Biochemist: The target is a dual specificity protein phosphatase family protein from Thermodesulfobacteriota, possibly just one domain. Where does our 66-residue minibinder sit?

Structural biologist: Its three helices cover a largely hydrophobic helical surface near the target's N-terminus, edged by arginines. All structures and binding effects here are computed, not measured.

Biochemist: The target sequence is: MSFFTEMRRLYLHFKYQGARKGMLAAYDKVARYVTGGPLTRFCRITKDLWIGGQPRGAGMRTLRARGITAVVNMRSEYDYPELAKLHELKYLRLPTDDNGAPALDDLAKGVRFIADEIEGGGRVYVHCWEGIGRSATMAAAYLVSKGSTPASAWKKIQRVRPFIRPTEAQTKRVEEYSELHC

The starting binder, our first baseline, is: DEFFDEFLDEFEREFAGFISPSELRFIRNFLRDLFYAFENGGLTEEEFNRFMEDFRDRFFAFRASQ

The predicted pose of the binder on its target:
């Protein structure tokens, strides 16, 4: 990912969400470069469901130190099962194109994987590149499976991670998931 | 102001042991300047890119001097 591609991603937060949310997105990006993982404040949707961006550098060690036991990788552009295995992280990949909506079957698979891990005493990190679209969509589907409406699921996620920017396709997909799995 | 103060201690705790206090201050001052640039009329994408390139060059120069 080029320097300018990453700067454009940050610019869009400032432009479309304002300087305050832009600043929060900037700090979360800096955390991934510095620690390898997201800022804890912006990733903990529930005690055991966390979302964020792609782990970097020492990121697998950072995730383990924070009690993460399993990872759901939403990226179609990158796959790292051997690295996850090396760090004793259970690994599920649900490949979704950037700005695209996960397939309904993949949302169902992700919900089952997350639920099984949490019920077994684990903690799950769901990620894409920045943790603002694809991973937020997966987390919203999980919250819906636990009884939230789509609207309340998105509000809960936005309360924790104010700079998420799901696409219309992503929000519609959670509504579809809710209708099929009520 | 209150926005920056609320998050500063939490962010510093998360970054402790990964970067020095002077590096953290450098990053913090840069992000504050960026915040006010947007508050005072915003930036075009070209201006933003130039701002970010300047930060990158200054930060590397700062680290090289440590």
């Amino acid at each position: 990912m080029s320097f300018f591609t990453e700067m454009r991603r940050l610019y869009l937060h400032f432009k479309y969400q304002g300087a305050r949310k832009g600043m929060l997105a900037a700090y979360d990006k800096v955390a991934r470069y510095v620690t390898g993982g997201p800022l804890t404040r912006f990733c903990r949707i529930t005690k055991d469901l966390w979302i964020g961006g792609q782990p970097r550098g020492a990121g697998m060690r950072t995730l383990r130190a924070r009690g993460i036991t399993a990872v759901v990788n939403m990226r179609s552009e990158y796959d790292y099962p051997e690295l996850a295995k090396l760090h004793e992280l259970k690994y599920l990949r649900l490949p979704t194109d950037d700005n695209g909506a996960p397939a309904l079957d993949d949302l169902a698979k992700g919900v089952r994987f997350i639920a099984d891990e949490i019920e077994g005493g684990g903690r799950v990190y769901v990620h894409c590149w920045e943790g603002i679209g694809r991973s937020a969509t997966m987390a919203a589907a999980y919250l819906v499976s636990k009884g939230s409406t789509p609207a309340s699921a998105w509000k809960k996620i936005q309360r924790v991670r104010p700079f998420i920017r799901p696409t219309e396709a992503q929000t519609k997909r959670v509504e579809e998931y809710s209708e099929l799995h009520c | 102001d209150e926005f920056f103060d609320e998050f500063l201690d939490e962010f510093e705790r998360e970054f402790a042991g990964f970067i020095s206090p002077s590096e953290l201050r450098f990053i913090r001052n840069f992000l504050r300047d960026l915040f006010y640039a947007f508050e005072n009329g915003g930036l075009t994408e070209e201006e933003f890119n130039r701002f970010m390139e300047d930060f990158r060059d200054r930060f590397f120069a700062f680290r090289a001097s440590q």

What happens when the binder carries Phe18Tyr, Phe35Tyr and Phe48Leu?

Structural biologist: Phe18 touches target Val34 and Thr35; Phe35, target Ala19, Arg20 and Met23; Phe48, target Met7, Leu10 and Tyr11. The mutant is predicted to bind much more weakly. Of those partners, Val34, Ala19, Arg20 and Met7 are lost, so thinner packing may be responsible, though no single mutation can be blamed.

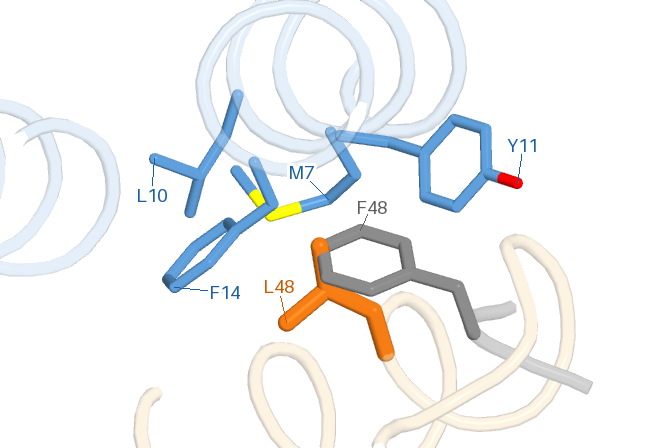
Phe48Leu beside target Met7, Leu10, Tyr11 and Phe14, with the old side chain gray, the new orange and the target blue. Dashes in these pictures mark polar contacts in a single prediction; the text follows the consensus of the predictions, so the two can differ.

Biochemist: What about Leu8Phe, Phe18Asn and Glu53Phe?

Structural biologist: Leu8 has no stable partner, Phe18 covers target Val34 and Thr35, and Glu53 meets target Phe4. The calculation strongly disfavors this mutant. Phe53 adds target Phe3 and Met7, but Phe8 finds nothing and Asn18 loses Val34. A small polar residue probably covers that hydrophobic spot poorly.

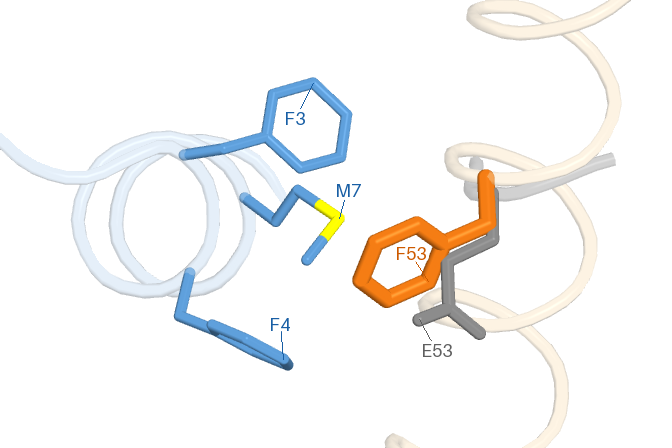
Glu53Phe with target Phe3, Phe4 and Met7.

Biochemist: And Arg32Glu, Phe35Met and Glu45Pro?

Structural biologist: Arg32 grazes target Met23, Phe35 spans target Ala19, Arg20 and Met23, and Glu45 lies against target Tyr11 while salt-bridging target Arg8. Predicted binding is weaker. Met35 loses Arg20, and Pro45, lacking both a charge and an amide hydrogen, gives up the salt bridge and a backbone hydrogen bond to Tyr11. Either loss could matter.

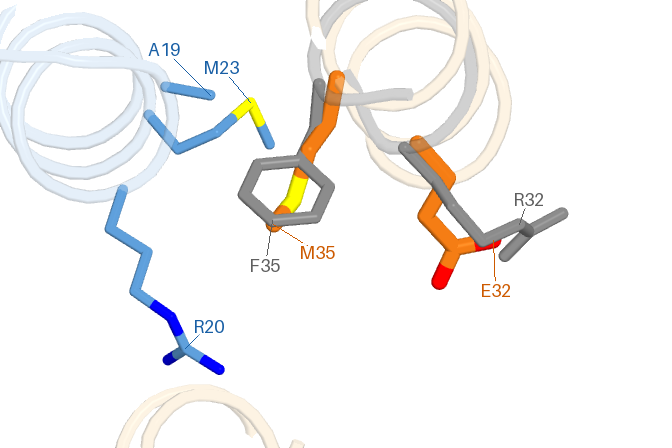
Phe35Met and Arg32Glu near target Ala19, Arg20 and Met23.

Biochemist: How do Phe7Tyr, Glu14Gln and Phe38Leu fare?

Structural biologist: Phe7 contacts target Leu24 and Arg41, Glu14 engages target Leu39, Thr40 and Arg66, and Phe38 meets target Tyr11 and Phe14. They are disfavored by the calculation. Tyr7 adds target Tyr27 and Phe42, but neutral Gln14 reduces the Arg66 salt bridge to a hydrogen bond, and Leu38 loses Tyr11. The missing charge and ring plausibly outweigh the gain.

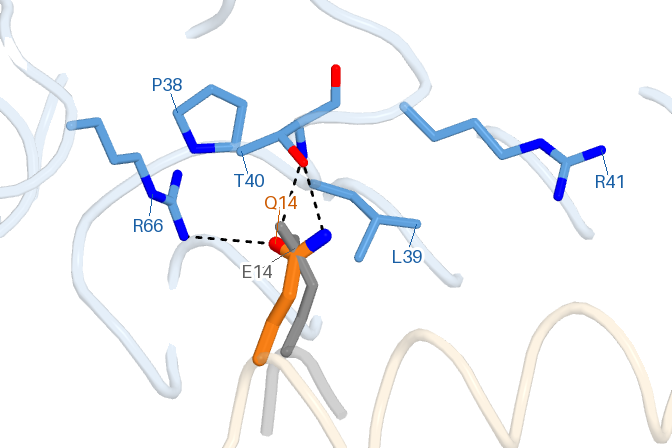
Glu14Gln with target Leu39, Thr40, Arg41 and Arg66.

Biochemist: Suppose we take Phe3Tyr, Phe18Arg and Arg56Met.

Structural biologist: Binder Phe3 rests against target Arg20, Met23 and Leu24, Phe18 against target Val34 and Thr35, and Arg56 against target Phe3. This mutant is predicted to bind far more weakly. Met56 keeps its partner, but Tyr3 retains only Arg20, and Arg18 trades its packing for a hydrogen bond to Thr35's backbone. Lost hydrophobic contact is the likely cost.

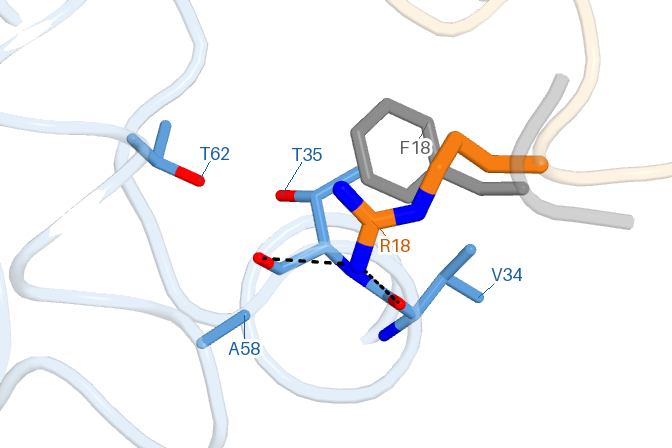
Phe18Arg near target Val34, Thr35 and Thr62.

Biochemist: What of Phe18Tyr, Phe38Val and Phe48Val?

Structural biologist: Phe18 covers target Val34 and Thr35, Phe38 target Tyr11 and Phe14, and Phe48 target Met7, Leu10 and Tyr11. The prediction is weaker binding. Tyr18 only brushes target Thr62 and Ala65. Val38 swaps Tyr11 for target Ala19, and Val48 swaps Met7 for Phe14. Two short, branched side chains may underfill the space the rings occupied.

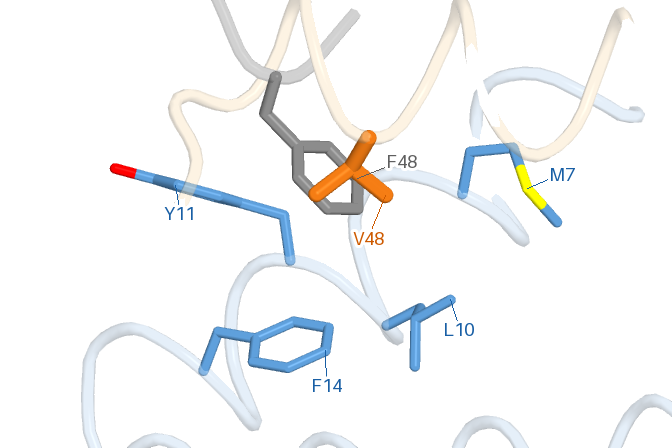
Phe48Val with target Met7, Leu10, Tyr11 and Phe14.

Biochemist: And Glu6Arg, Phe15His and Arg56Lys?

Structural biologist: Glu6 salt-bridges target Arg41, Phe15 touches target Val30, Ala31, Val34 and Thr35, and Arg56 meets target Phe3. Predicted binding is essentially unchanged, so the baseline stays. Arg6 loses the bridge, His15 keeps only Ala31 and Val34, and Lys56 holds its contact. The lost interactions seem dispensable, or are offset by a new salt bridge from binder Asp1 to target Arg20.

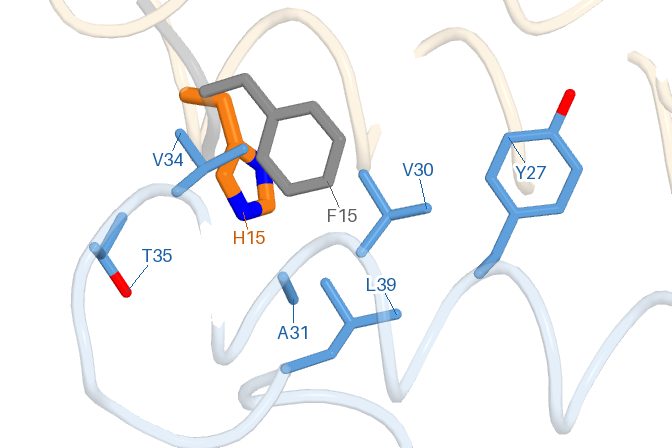
Phe15His near target Val30, Ala31, Val34 and Thr35.

Biochemist: How about Phe38Met, Glu39Ile and Leu43Met?

Structural biologist: Phe38 lies against target Tyr11 and Phe14, Glu39 touches target Ala19, and Leu43's backbone hydrogen-bonds to Tyr11. The calculation heavily disfavors the set. Met43 preserves that bond, but Ile39 has no lasting partner and Met38 loses Tyr11. Leucine and valine at 38 lost it too, suggesting the ring matters.

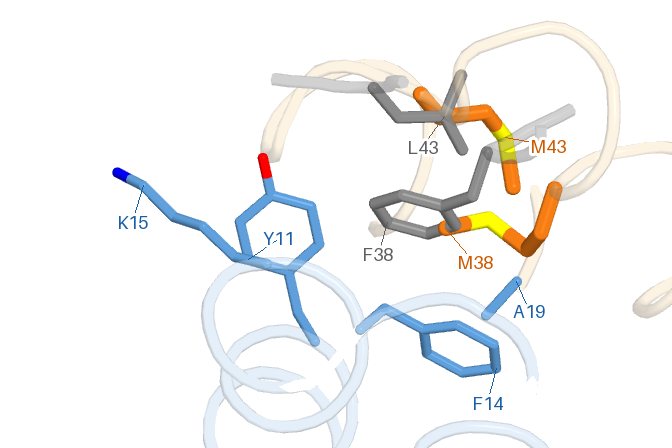
Phe38Met and Leu43Met with target Tyr11, Phe14 and Ala19.

Biochemist: What do Glu10Asn, Glu14Asp and Phe60Asp do?

Structural biologist: Glu10 salt-bridges target Arg41, Glu14 engages target Leu39, Thr40 and Arg66, and Phe60 has no regular partner. The mutant is predicted to bind more tightly and becomes the baseline. Asp14 now salt-bridges Arg41 and hydrogen-bonds to target Tyr27, as do the backbones of binder Asn10 and Phe11. Asp60 makes no lasting contact. Shorter side chains may let the first helix settle against Tyr27.

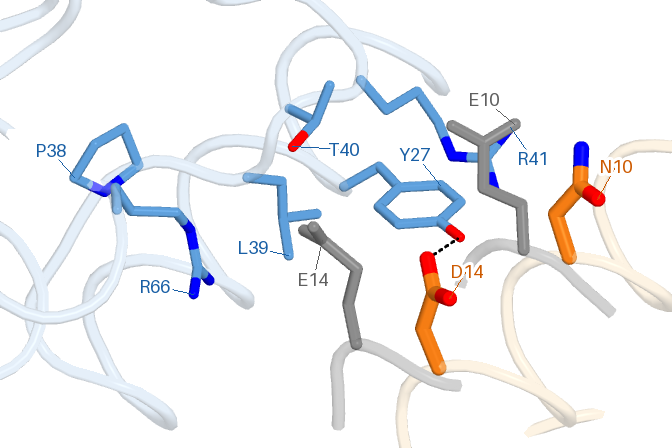
Glu14Asp and Glu10Asn with target Tyr27, Thr40, Arg41 and Arg66.

Biochemist: On that baseline, what about Phe3Trp, Phe35Tyr and Asn49Ile?

Structural biologist: Binder Phe3 contacts target Arg20, Met23 and Leu24, Phe35 target Ala19, Arg20 and Met23, and Asn49 just skims target Phe4 and Met7. The calculation favors this mutant, and all three mutations carry forward. Trp3 drops Met23 and Tyr35 drops Arg20, but Ile49 makes firm contact with Phe4 and Met7. Matching those nonpolar residues with a nonpolar partner plausibly helps, though it isn't tested alone.

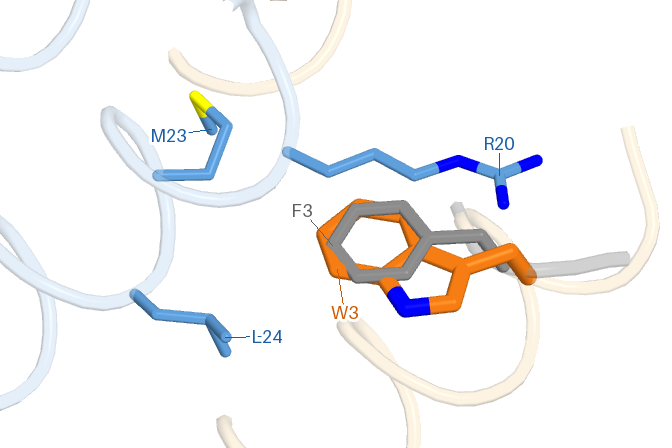
Phe3Trp with target Arg20, Met23 and Leu24.

Biochemist: And Phe18Tyr, Ile19Leu and Glu53Arg?

Structural biologist: Phe18 covers target Val34 and Thr35, Ile19 has no consistent partner here, and Glu53 touches target Phe3 and Phe4. The calculation shows no real preference, so none is kept. Tyr18 retains both partners, Leu19 stays uninvolved, and Arg53 keeps Phe3. Tyrosine at 18 therefore seems tolerable here.

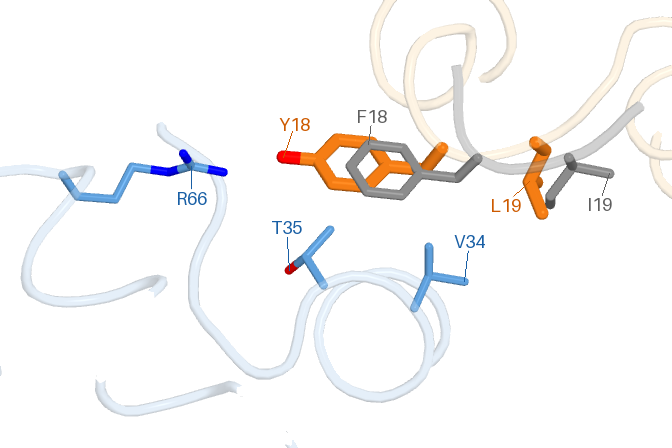
Phe18Tyr and Ile19Leu near target Val34, Thr35 and Arg66.

Biochemist: What happens with Phe11Leu, Asp14Ser and Glu45Lys?

Structural biologist: Phe11 lies against target Tyr27 and Val30, Asp14 engages target Tyr27 and Arg41, and Glu45 target Arg8 and Tyr11. Together they are predicted to bind more weakly. Leu11 hardly reaches Tyr27. Ser14 still hydrogen-bonds to it, but the salt bridges to Arg41 and Arg8 both vanish. Losing an aromatic contact and both acids probably adds up.

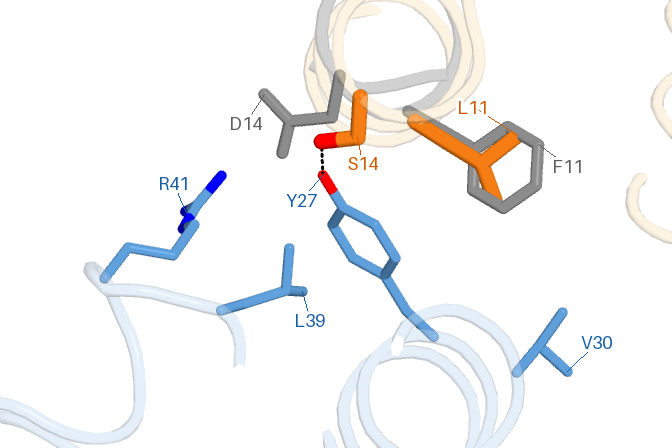
Asp14Ser and Phe11Leu with target Tyr27, Val30 and Arg41.

Biochemist: How do Phe15Thr, Phe18Tyr and Glu53Gln compare?

Structural biologist: Phe15 touches target Tyr27, Val30, Ala31 and Val34, Phe18 target Val34 and Thr35, and Glu53 target Phe3 and Phe4. Predicted binding is about level, and the baseline stands. Thr15 keeps Ala31 and Val34, Tyr18 keeps Thr35, and Gln53 keeps Phe3. As with histidine, position 15 appears to manage without a large hydrophobic ring.

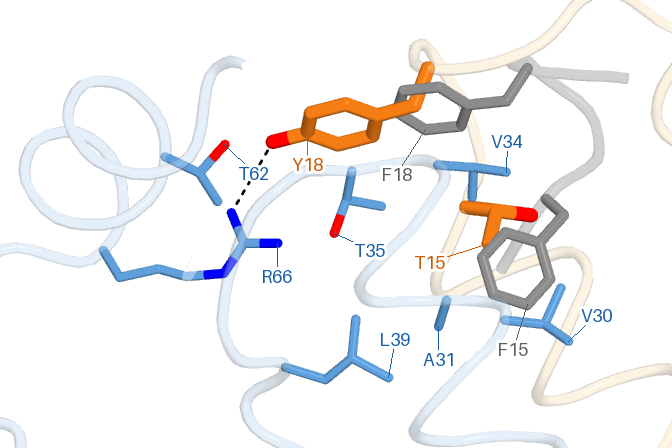
Phe15Thr and Phe18Tyr near target Ala31, Val34 and Thr35.

Biochemist: And Asn10Ser, Glu39Asp and Phe48Glu?

Structural biologist: Asn10 contacts target Tyr27 and Arg41, Glu39 target Ala19, and Phe48 target Met7, Leu10, Tyr11 and Phe14. Much weaker binding is predicted. The binder shifts, Ser10 loses its partners, and Asp39 scarcely meets Ala19. Glu48 salt-bridges target Lys15 but retains only Tyr11 from its old patch. A carboxylate likely suits that hydrophobic surface badly.

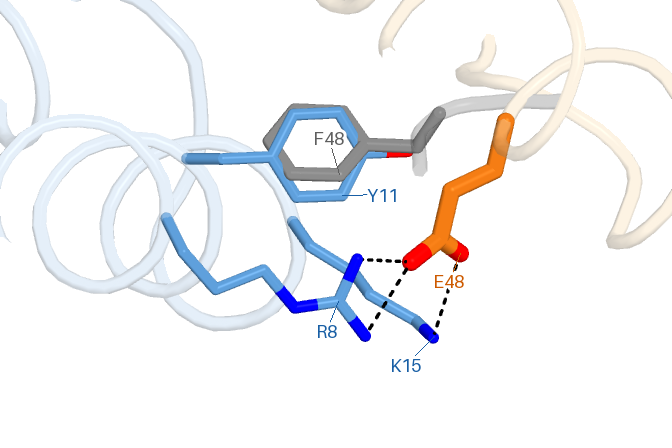
Phe48Glu with target Arg8, Tyr11 and Lys15, the old binder laid onto the new pose.

Biochemist: What about Tyr35Phe, Leu43Asp and Met52Gln?

Structural biologist: Tyr35 meets target Ala19 and Met23, Leu43's backbone bonds to target Tyr11, and Met52 touches target Met7. The mutant is strongly disfavored by the calculation. All those contacts survive, and Gln52 adds target Phe4, so they don't explain it. Making two hydrophobic positions polar may be costly, and elsewhere binder Asn10 loses target Tyr27 and Arg41.

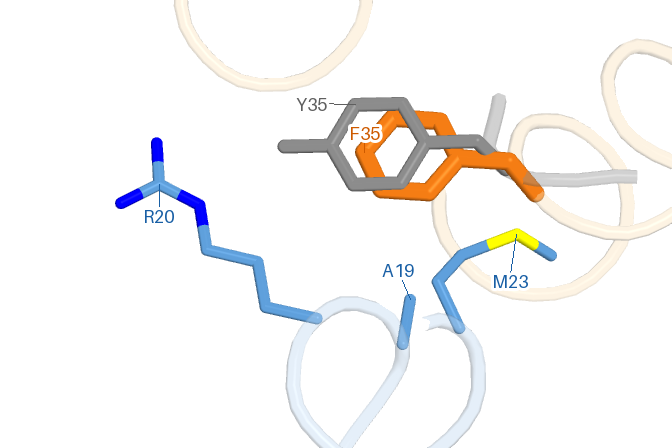
Tyr35Phe with target Ala19, Arg20 and Met23.

Biochemist: Suppose we take Asp1Glu, Leu31Ile and Leu43Phe.

Structural biologist: Asp1 grazes target Arg20, Leu31 rests against target Met23, and Leu43 has its backbone bond to target Tyr11. This combination is predicted to bind more weakly. Ile31 and Phe43 keep those contacts, while Glu1 has none and binder Glu39 loses target Ala19. Such small changes leave the reason unclear.

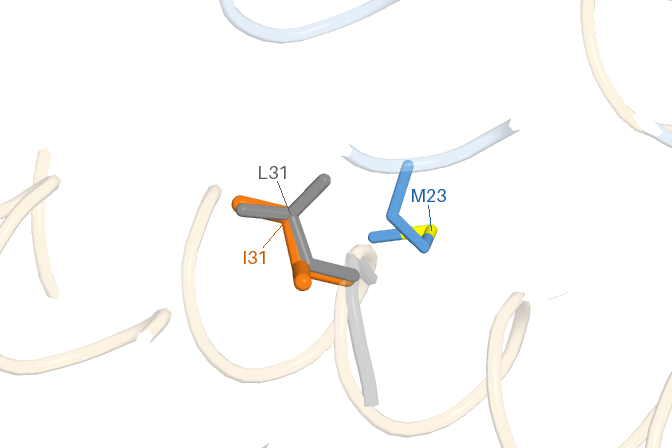
Leu31Ile beside target Met23.

Biochemist: And Phe15Thr, Phe48Leu and Met52Phe?

Structural biologist: Phe15 touches target Tyr27, Val30, Ala31 and Val34, Phe48 target Met7, Leu10, Tyr11 and Phe14, and Met52 target Met7. The calculation favors the mutant, making it the baseline. Thr15 meets Ala31 and target Thr35, Leu48 keeps Leu10 and Tyr11, and Phe52 covers Met7 and Leu10. Binder Asp14 trades its salt bridge with target Arg41 for a hydrogen bond to that residue's backbone. Phe52 may fill space that Leu48 leaves, a partnership missing from the earlier Phe48Leu mutant.

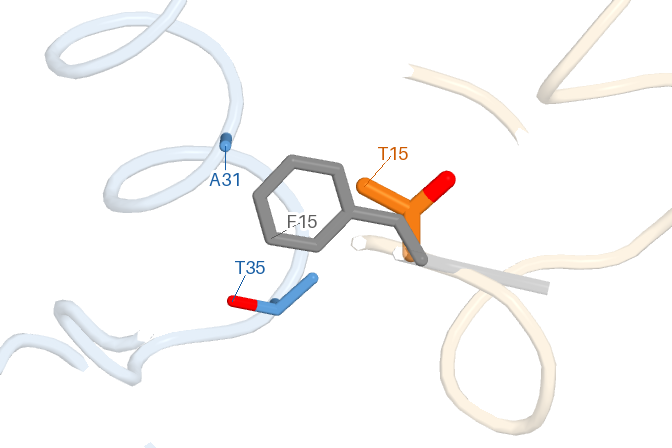
Phe15Thr with target Ala31 and Thr35, the old binder laid onto the new pose.

Biochemist: Which design is best overall?

Structural biologist: That one, which is predicted to bind much more tightly than the start, with a confidently modelled interface. It carries Phe3Trp, Glu10Asn, Glu14Asp, Phe15Thr, Phe35Tyr, Phe48Leu, Asn49Ile, Met52Phe and Phe60Asp, and Asp60 now hydrogen-bonds to target Tyr33.

Its sequence is: DEWFDEFLDNFERDTAGFISPSELRFIRNFLRDLYYAFENGGLTEEELIRFFEDFRDRFDAFRASQ

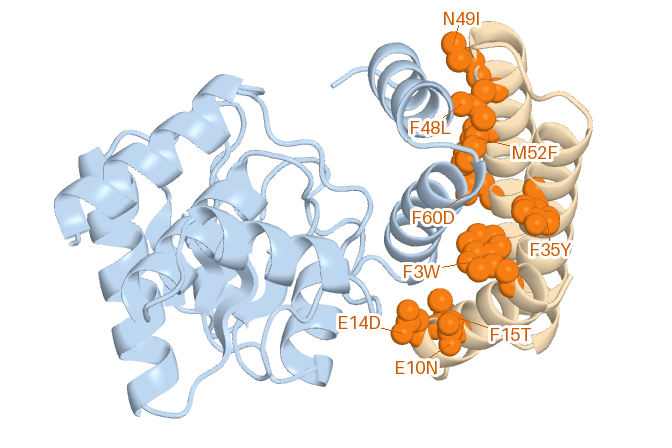
The final complex, target pale blue and binder pale orange, with side chains that differ from the start as orange spheres.

Biochemist: So what does this target want from a binder?

Structural biologist: Mutations came in groups, so individual preferences are inferences. The predictions favor hydrophobic cover of target Phe4, Met7, Leu10, Tyr11 and Phe14, supplied by binder Phe38, Leu48, Ile49 and Phe52. They favor aromatics at binder 3, 7, 11 and 35 along target Arg20, Met23, Leu24 and Tyr27, and another at 18 beside target Thr35. Short polar Asn10 and Asp14 suit target Tyr27 and Arg41, and an acid at binder 45 suits target Arg8. Binder positions 15 and 53 look tolerant.

The predictions argue against losing the rings at binder 11, 18 or 38, removing the acids at 14 or 45, replacing Leu43, or putting polar side chains at 48 or 52.